The target is a polymerase beta nucleotidyltransferase domain-containing protein from the Bacteroidota/Chlorobiota group, with this sequence: MNEFGITDSHLHIIRSIFKQYQAINKVLIYGSRAKGNYSERSDVDLVICDTTFDRKTIGKILLAINNSDFPYTVDLQIMENIKNKNLQEHIKRVGKEFYTKM

The starting design is a 76-residue minibinder: MNDDDYELLAIVKIGNRSYYLYYVDDPDEGPGMVIVFLEIYKEDENGLFLIKTRAARMPKSSLEEYKKKVIKKILQ

Structure prediction before any mutation:
């Protein structure tokens, strides 16, 4: 169980999905699990950095996560698509590394 | 939005949140298959921004029942 309330086995599932997308190099976690004030039912709030995708591809990533053994609901955003200053500042303040391509 | 092949199913607005339900054809998964999206936006002093995306795959024939279920859940 890591600081975000996710086991290593569950982390390997979702990170393996991200690894299938060559354009994904960095994903940050934000929201309650990054702040440490989460519950078991809290969403996993993720943002993909340094690339973008169309809606269909974002949907396919979400569907792959949903069809896996990853037990938490994932909210996925694209950093480049976020134009709201409050959300940008929140992610800068609390965002932590979740996935980095080696 | 730059995706020209999506179809809007519903828009629901409650307070400072807007819920967009739409689909795209996903024929690689079989004839008549679609991906349905629920996008949830919030409005603040800096405008409207996406806070949540959900996706589901289903036959196109299931869209109307799924739409009713999602709208019912939003409105409760």
């Amino acid at each position: 169980m890591n600081e975000f309330g996710i086991t290593d086995s569950h982390l390997h599932i979702i990170r393996s999905i991200f690894k299938q997308y060559q354009a994904i190099n960095k994903v940050l976690i934000y929201g309650s699990r990054a702040k440490g004030n989460y519950s078991e039912r809290s969403d996993v709030d993720l943002v993909i950095c340094d690339t973008t995708f169309d809606r269909k591809t974002i949907g396919k990533i979400l569907l792959a996560i949903n069809n896996s053994d990853f037990p938490y609901t994932v909210d996925l955003q694209i950093m480049e698509n976020i134009k709201n200053k409050n959300l940008q500042e929140h992610i800068k303040r609390v965002g932590k590394e979740f996935y980095t391509k080696m | 939005m730059n995706d020209d092949d999506y179809e809007l199913l519903a828009i629901v607005k409650i307070g400072n949140r807007s819920y967009y339900l739409y689909y795209v054809d996903d024929p690689d998964e079989g004839p008549g298959m679609v991906i349905v999206f629920l996008e949830i936006y919030k409005e603040d002093e800096n405008g409207l921004f996406l806070i949540k995306t959900r996706a589901a795959r289903m036959p196109k024939s299931s869209l109307e029942e799924y739409k009713k279920k999602v709208i019912k859940k939003i409105l409760q």

The site on the target includes a helix carrying basic R55, K56 and K60, tiny G59, and nonpolar L62 and L63. It also takes in a strand from V74 to Q77, loop residue D43, and a patch from N84 to L87. The binder meets it with three strands and several loops.

All structures and binding effects here come from a model, and experiments might show something different. Each candidate mutates the current lead, the best design so far, and is compared with it. Mutations are always in the binder.

## Candidate 1

What happens when I35N and F37Y are made together in strand 3?

Prediction: Affinity decreases sharply. In the starting design, I35 rests against target K60 and L63, and F37 against target R55 and G59. The candidate has no reliable pose, so its contacts cannot be read. Both mutations add polar groups to a nonpolar surface, which may be costly, but their effects are not separated here.

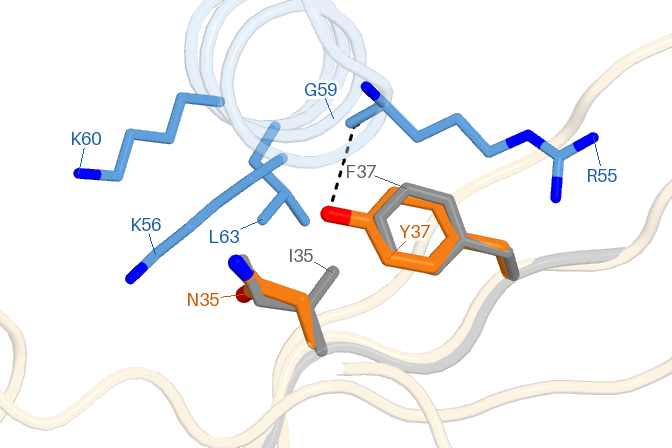
I35N and F37Y near target R55, K56, G59, K60 and L63, with old side chains in gray, new ones in orange and target residues in blue. The close-ups each come from a single predicted structure, whose polar contacts are dashed; a bond that most other predictions lack is treated as absent in the text.

## Candidate 2

How does the binder respond to L50Y and R57K in strand 4?

Prediction: There is a large decrease in affinity. L50 originally makes a backbone hydrogen bond to target Q77, and R57 lies against target L63. The model cannot place the mutant with confidence. Tyrosine could keep a backbone bond, so its bulk is one possible problem, though lysine may also contribute.

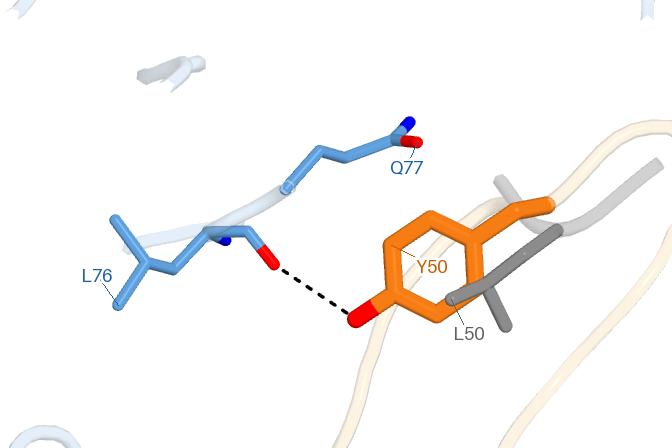
L50Y beside target L76 and Q77.

## Candidate 3

What do K52F and A55M, also in strand 4, do to binding?

Prediction: Affinity decreases steeply, and no dependable pose emerges. K52 forms a salt bridge with target D43 and touches target D75, while A55 sits against target G59, L62 and L63. Phenylalanine cannot form that salt bridge, and methionine may be too long for alanine's space.

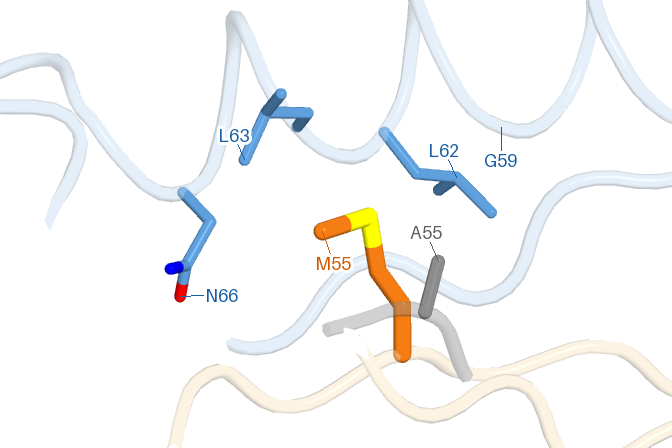
A55M with target G59, L62, L63 and N66.

## Candidate 4

How does V24Y in strand 2 fare alongside E39F in strand 3?

Prediction: The pair decreases affinity greatly. V24 has no consistent target contact at the start, whereas E39 forms a salt bridge with target R55. The mutant's placement is uncertain, so crowding by two new rings and loss of the charge pair are only possible explanations.

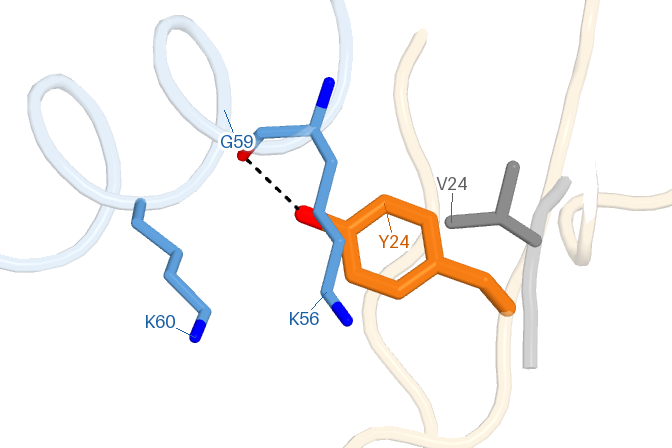
V24Y near target K56, G59 and K60.

## Candidate 5

What does F37Y do by itself?

Prediction: Affinity decreases by a wide margin, with no trustworthy pose. The only addition is a hydroxyl on the ring that lies against target R55 and G59. That spot may lack the room or the hydrogen-bond partner it needs. This mutation could account for candidate 1 without any effect from I35N.

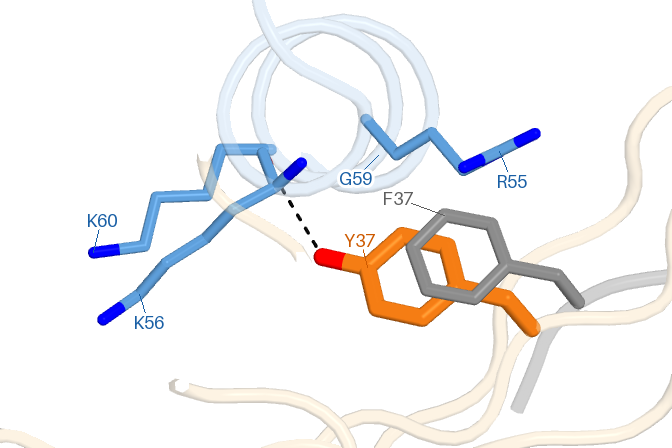
F37Y facing target R55, K56, G59 and K60.

## Candidate 6

What follows from N46D in a loop and R57Q in strand 4?

Prediction: Affinity increases. N46 only grazes target N84, K85 and N86, but D46 hydrogen-bonds to the backbone of K85. Q57 keeps arginine's contact with target L63. Elsewhere, binder D26 and E29 gain salt bridges to target K60, while binder E39 loses touch with target R55.

Both mutations make the binder more negative, which plausibly suits this lysine-rich surface, though neither can be credited alone. Both are carried forward in the new lead.

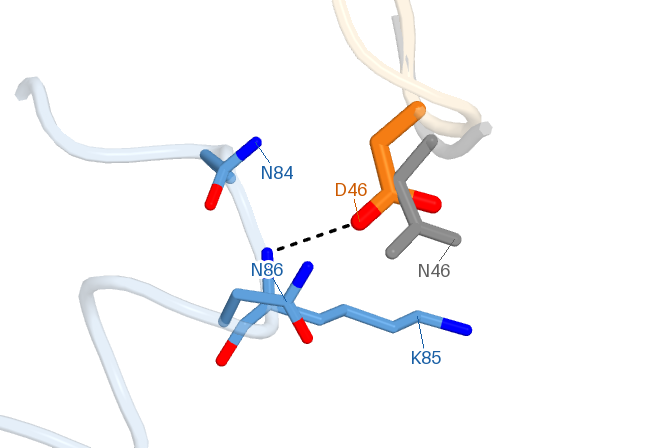
N46D beside target N84, K85 and N86.

## Candidate 7

What is the effect of Y6H in a loop with K52E in strand 4?

Prediction: Affinity decreases. H6 does not maintain tyrosine's contact with target R55. E52 loses lysine's salt bridge to target D43 and hardly reaches target D75. Binder R54 also loses its bridges to both aspartates, although E39 regains one to target R55. An acid facing two acids is a likely liability, but Y6H may share the cost.

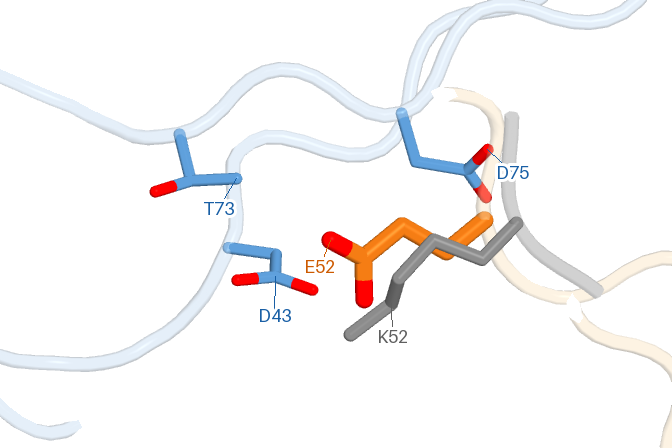
K52E near target D43, T73 and D75.

## Candidate 8

How does F37I compare with the current lead?

Prediction: Affinity is about the same. Isoleucine still touches target R55 but no longer reaches G59. Binder E39 recovers its salt bridge to target R55 and D25 gains a backbone hydrogen bond to target K56, while E29 loses its bridge to target K60. An aromatic ring seems dispensable if the replacement is nonpolar. The lead keeps F37.

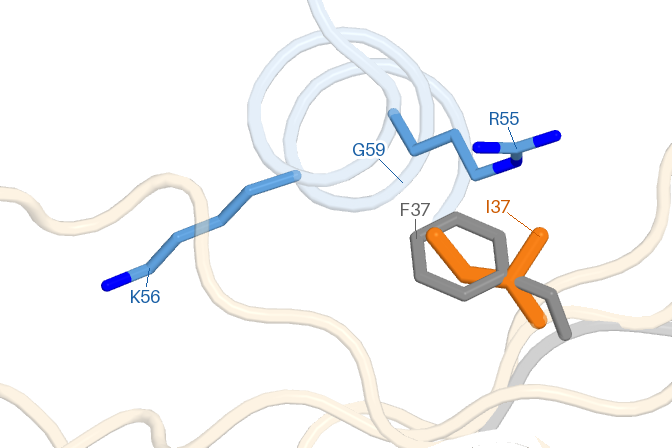
F37I with target R55, K56 and G59.

## Candidate 9

What happens with D3Y near the N-terminus and L50Q in strand 4?

Prediction: These mutations decrease affinity. D3 has a backbone hydrogen bond with target R55, whereas Y3 makes no lasting contact. Q50 preserves the backbone bond to target Q77. New contacts from binder E39 to target R55 and from F49 to target L87 do not compensate. The cost may come from losing an acid near R55, making position 50 polar, or both.

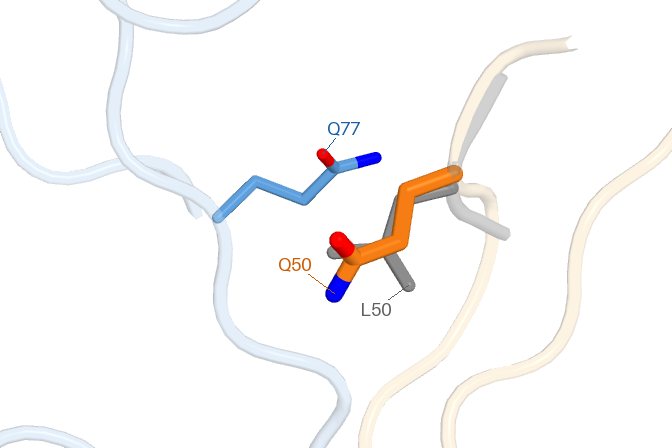
L50Q beside target Q77.

## Candidate 10

Where does affinity go with the loop mutation E45D plus L50I?

Prediction: It stays roughly level. The shorter D45 still hydrogen-bonds to target N86, and I50 retains the backbone bond to target Q77. Binder G47 adds a backbone bond to target N84. Each replacement preserves the original chemistry, which probably explains the tolerance. Neither is carried forward.

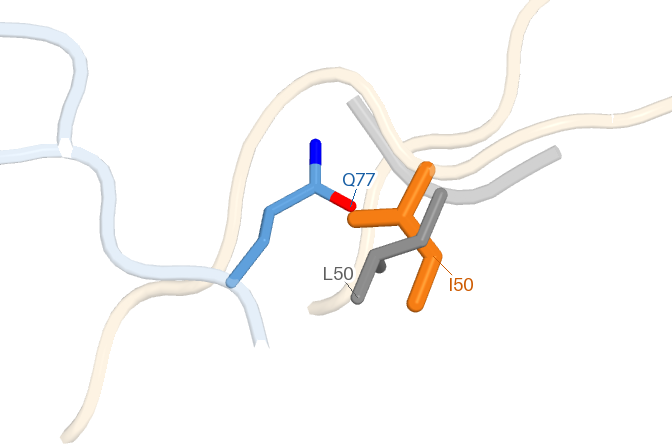
L50I next to target Q77.

## Candidate 11

What comes of D26Y and D28G, two mutations in one loop?

Prediction: A large decrease in affinity follows. In the current lead, D26 forms salt bridges with target K56 and K60, and D28 with K56. The candidate removes both charges and cannot be positioned reliably. Lost attraction is a reasonable explanation, although tyrosine's bulk or glycine's flexibility could also disturb the loop.

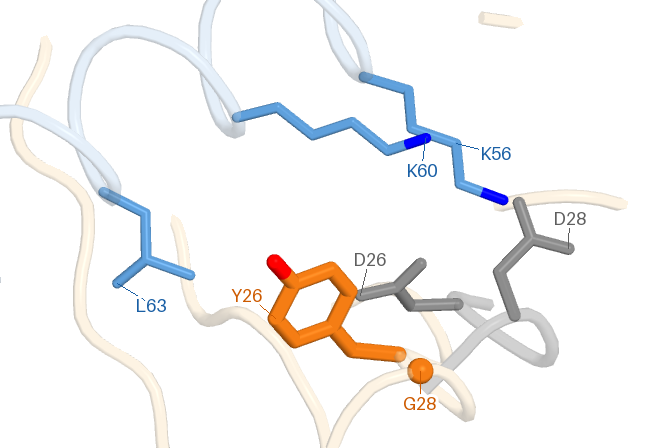
D26Y and D28G near target K56, K60 and L63.

## Candidate 12

What does F37Y do in a lead that carries D46 and Q57?

Prediction: Affinity decreases, though less severely than in candidate 5. This time Y37 is seen against target R55 and G59, like phenylalanine. Binder E39 regains its bridge to target R55, but the bridges from D26 to target K56 and from E29 to target K60 disappear. The hydroxyl appears unwelcome in both backgrounds, perhaps because accommodating it shifts the interface.

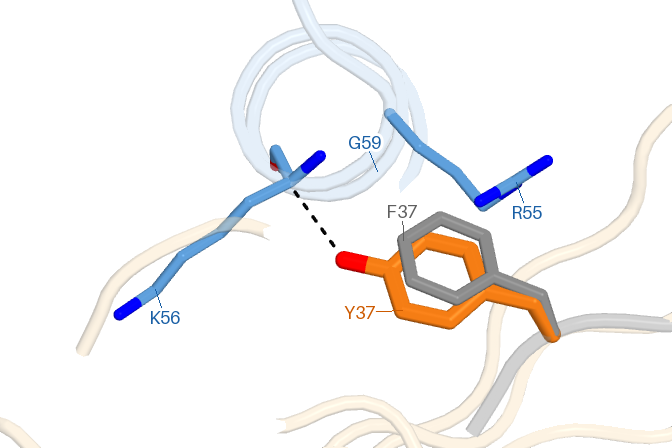
F37Y against target R55, K56 and G59.

## Candidate 13

How do the loop mutations Y6R and D44E affect binding?

Prediction: Affinity decreases strongly. R6 touches target R55 as tyrosine does, but brings like charges together. D44 hydrogen-bonds to target N84 and N86, while the longer E44 keeps only N84. Binder E45 and D46 also lose their bonds to target N86 and K85, though F49 gains contact with target K83. Repulsion and a displaced loop may both contribute.

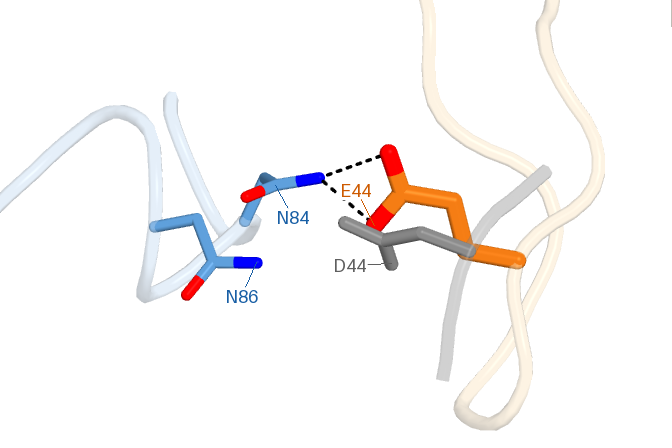
D44E beside target N84 and N86.

## Candidate 14

What does the single mutation A55V do in strand 4?

Prediction: It increases affinity. Valine contacts target L62 and L63, just as alanine does in the current lead, and its two extra methyl groups probably fill that nonpolar space better. Its branched shape also suits a strand. Binder I35 gains contact with target G59, and D3 with target D54. A55V joins the lead.

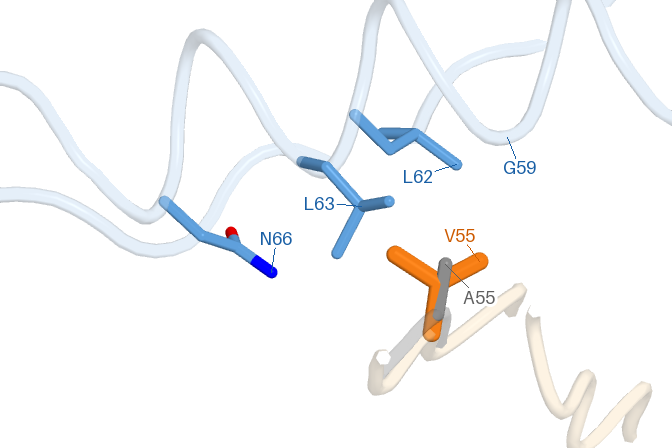
A55V with target G59, L62, L63 and N66.

## Candidate 15

What results from pairing the loop mutations N16D and D28E?

Prediction: Affinity is essentially unchanged. Position 16 makes no regular target contact in either form. The longer E28 bridges to target K60 as well as K56, while binder D46 stops resting against target K85. The extra salt bridge brings no net benefit, possibly because other acids already serve K60. The lead stays as it is.

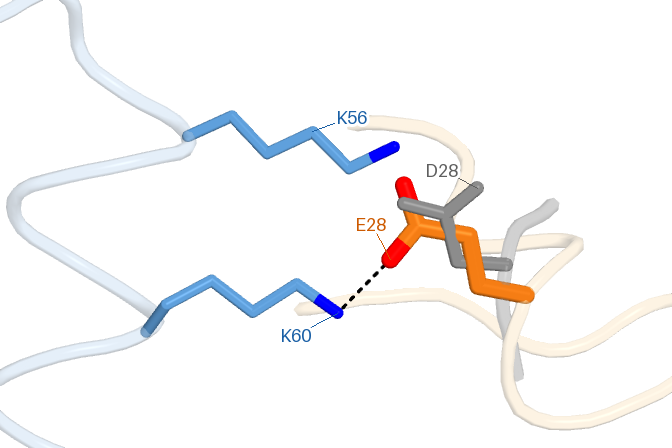
D28E near target K56 and K60.

## Candidate 16

How does D3E fare together with F49Y in strand 4?

Prediction: There is little change in affinity. D3 touches target D54 and holds target R55 through a salt bridge and a hydrogen bond to its backbone. E3 keeps none of these, although binder D4 takes up contact with D54. Y49 lies against target N84 as phenylalanine does, and binder D26 loses its bridge to target K56. The lost contacts seem individually dispensable. Neither mutation is kept.

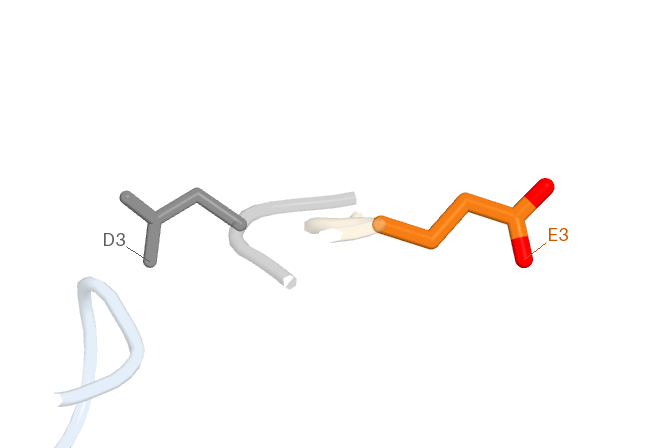
D3E, with the old binder laid onto the new pose and no target residue close enough to draw.

## Candidate 17

What happens when L48P places a proline in strand 4?

Prediction: Affinity holds about steady. L48 has no persistent target contact, and P48 only brushes target N84. Binder G47 gains a backbone bond to N84, while D3 loses target D54 and D26 its bridge to target K56. Proline often disrupts strands but may fit here, next to a loop. The lead retains L48.

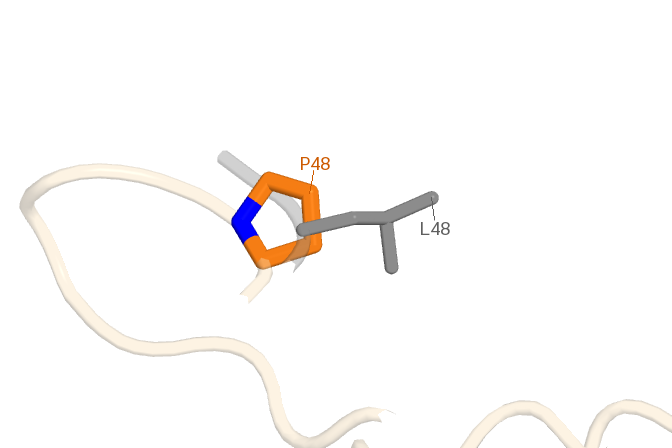
L48P, with no target residue near enough to draw.

## Candidate 18

What is the effect of D26N alone?

Prediction: Affinity remains similar. Asparagine gives up the salt bridges to target K56 and K60 but still lies against K56. Binder D28 picks up a bridge to K60 as E29 loses one. Read with candidate 11, this suggests that the loop can spare one charge when shape is preserved and other acids remain. D26N is not carried forward.

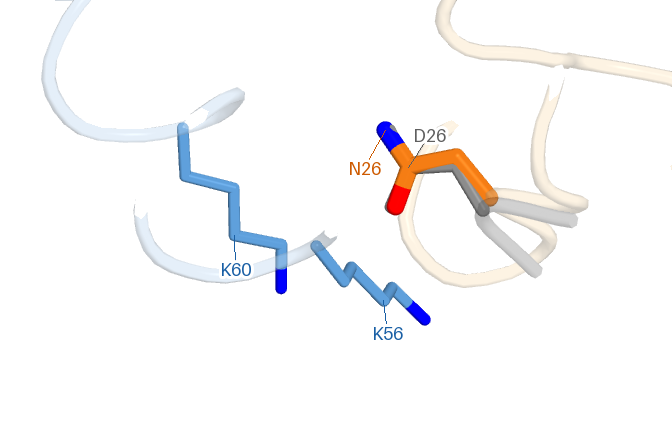
D26N beside target K56 and K60.

## The final design

The best design is candidate 14, which carries N46D, A55V and R57Q: MNDDDYELLAIVKIGNRSYYLYYVDDPDEGPGMVIVFLEIYKEDEDGLFLIKTRVAQMPKSSLEEYKKKVIKKILQ

Its predicted affinity is far higher than that of the starting design, and the model is confident in its interface.

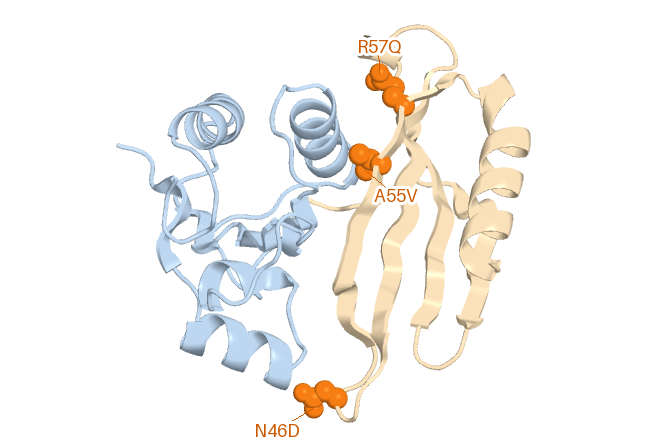
The whole final complex, with the target in pale blue, the binder in pale orange and side chains that differ from the start as orange spheres.

## What this target wants

The predictions favor compact nonpolar side chains against target G59, L62 and L63, supplied by binder I35 and V55. Valine outperforms alanine at 55. Position 37, against target R55, accepts phenylalanine or isoleucine, while tyrosine is best avoided. Binder Y6, Y22 and V24 also surround R55.

They also favor complementary charges. Binder D26, D28 and E29 face target K56 and K60, where an acidic cluster seems to matter more than any one salt bridge. Binder K52 and R54 supply positive charge toward target D43 and D75. Neutral Q57, beside target L63, is favored together with D46.

At target N84 to N86, the favored loop has D44, either acid at 45, and D46. Binder position 50 bonds to target Q77 through its backbone and accepts leucine or isoleucine.

The remaining cautions come from paired mutations, so they are less certain. The predictions argue against a positive charge at 6, a longer side chain at 44, removing the positive charge at 52 or both acids at 26 and 28, and bulky replacements at 24, 39, 50 or 55.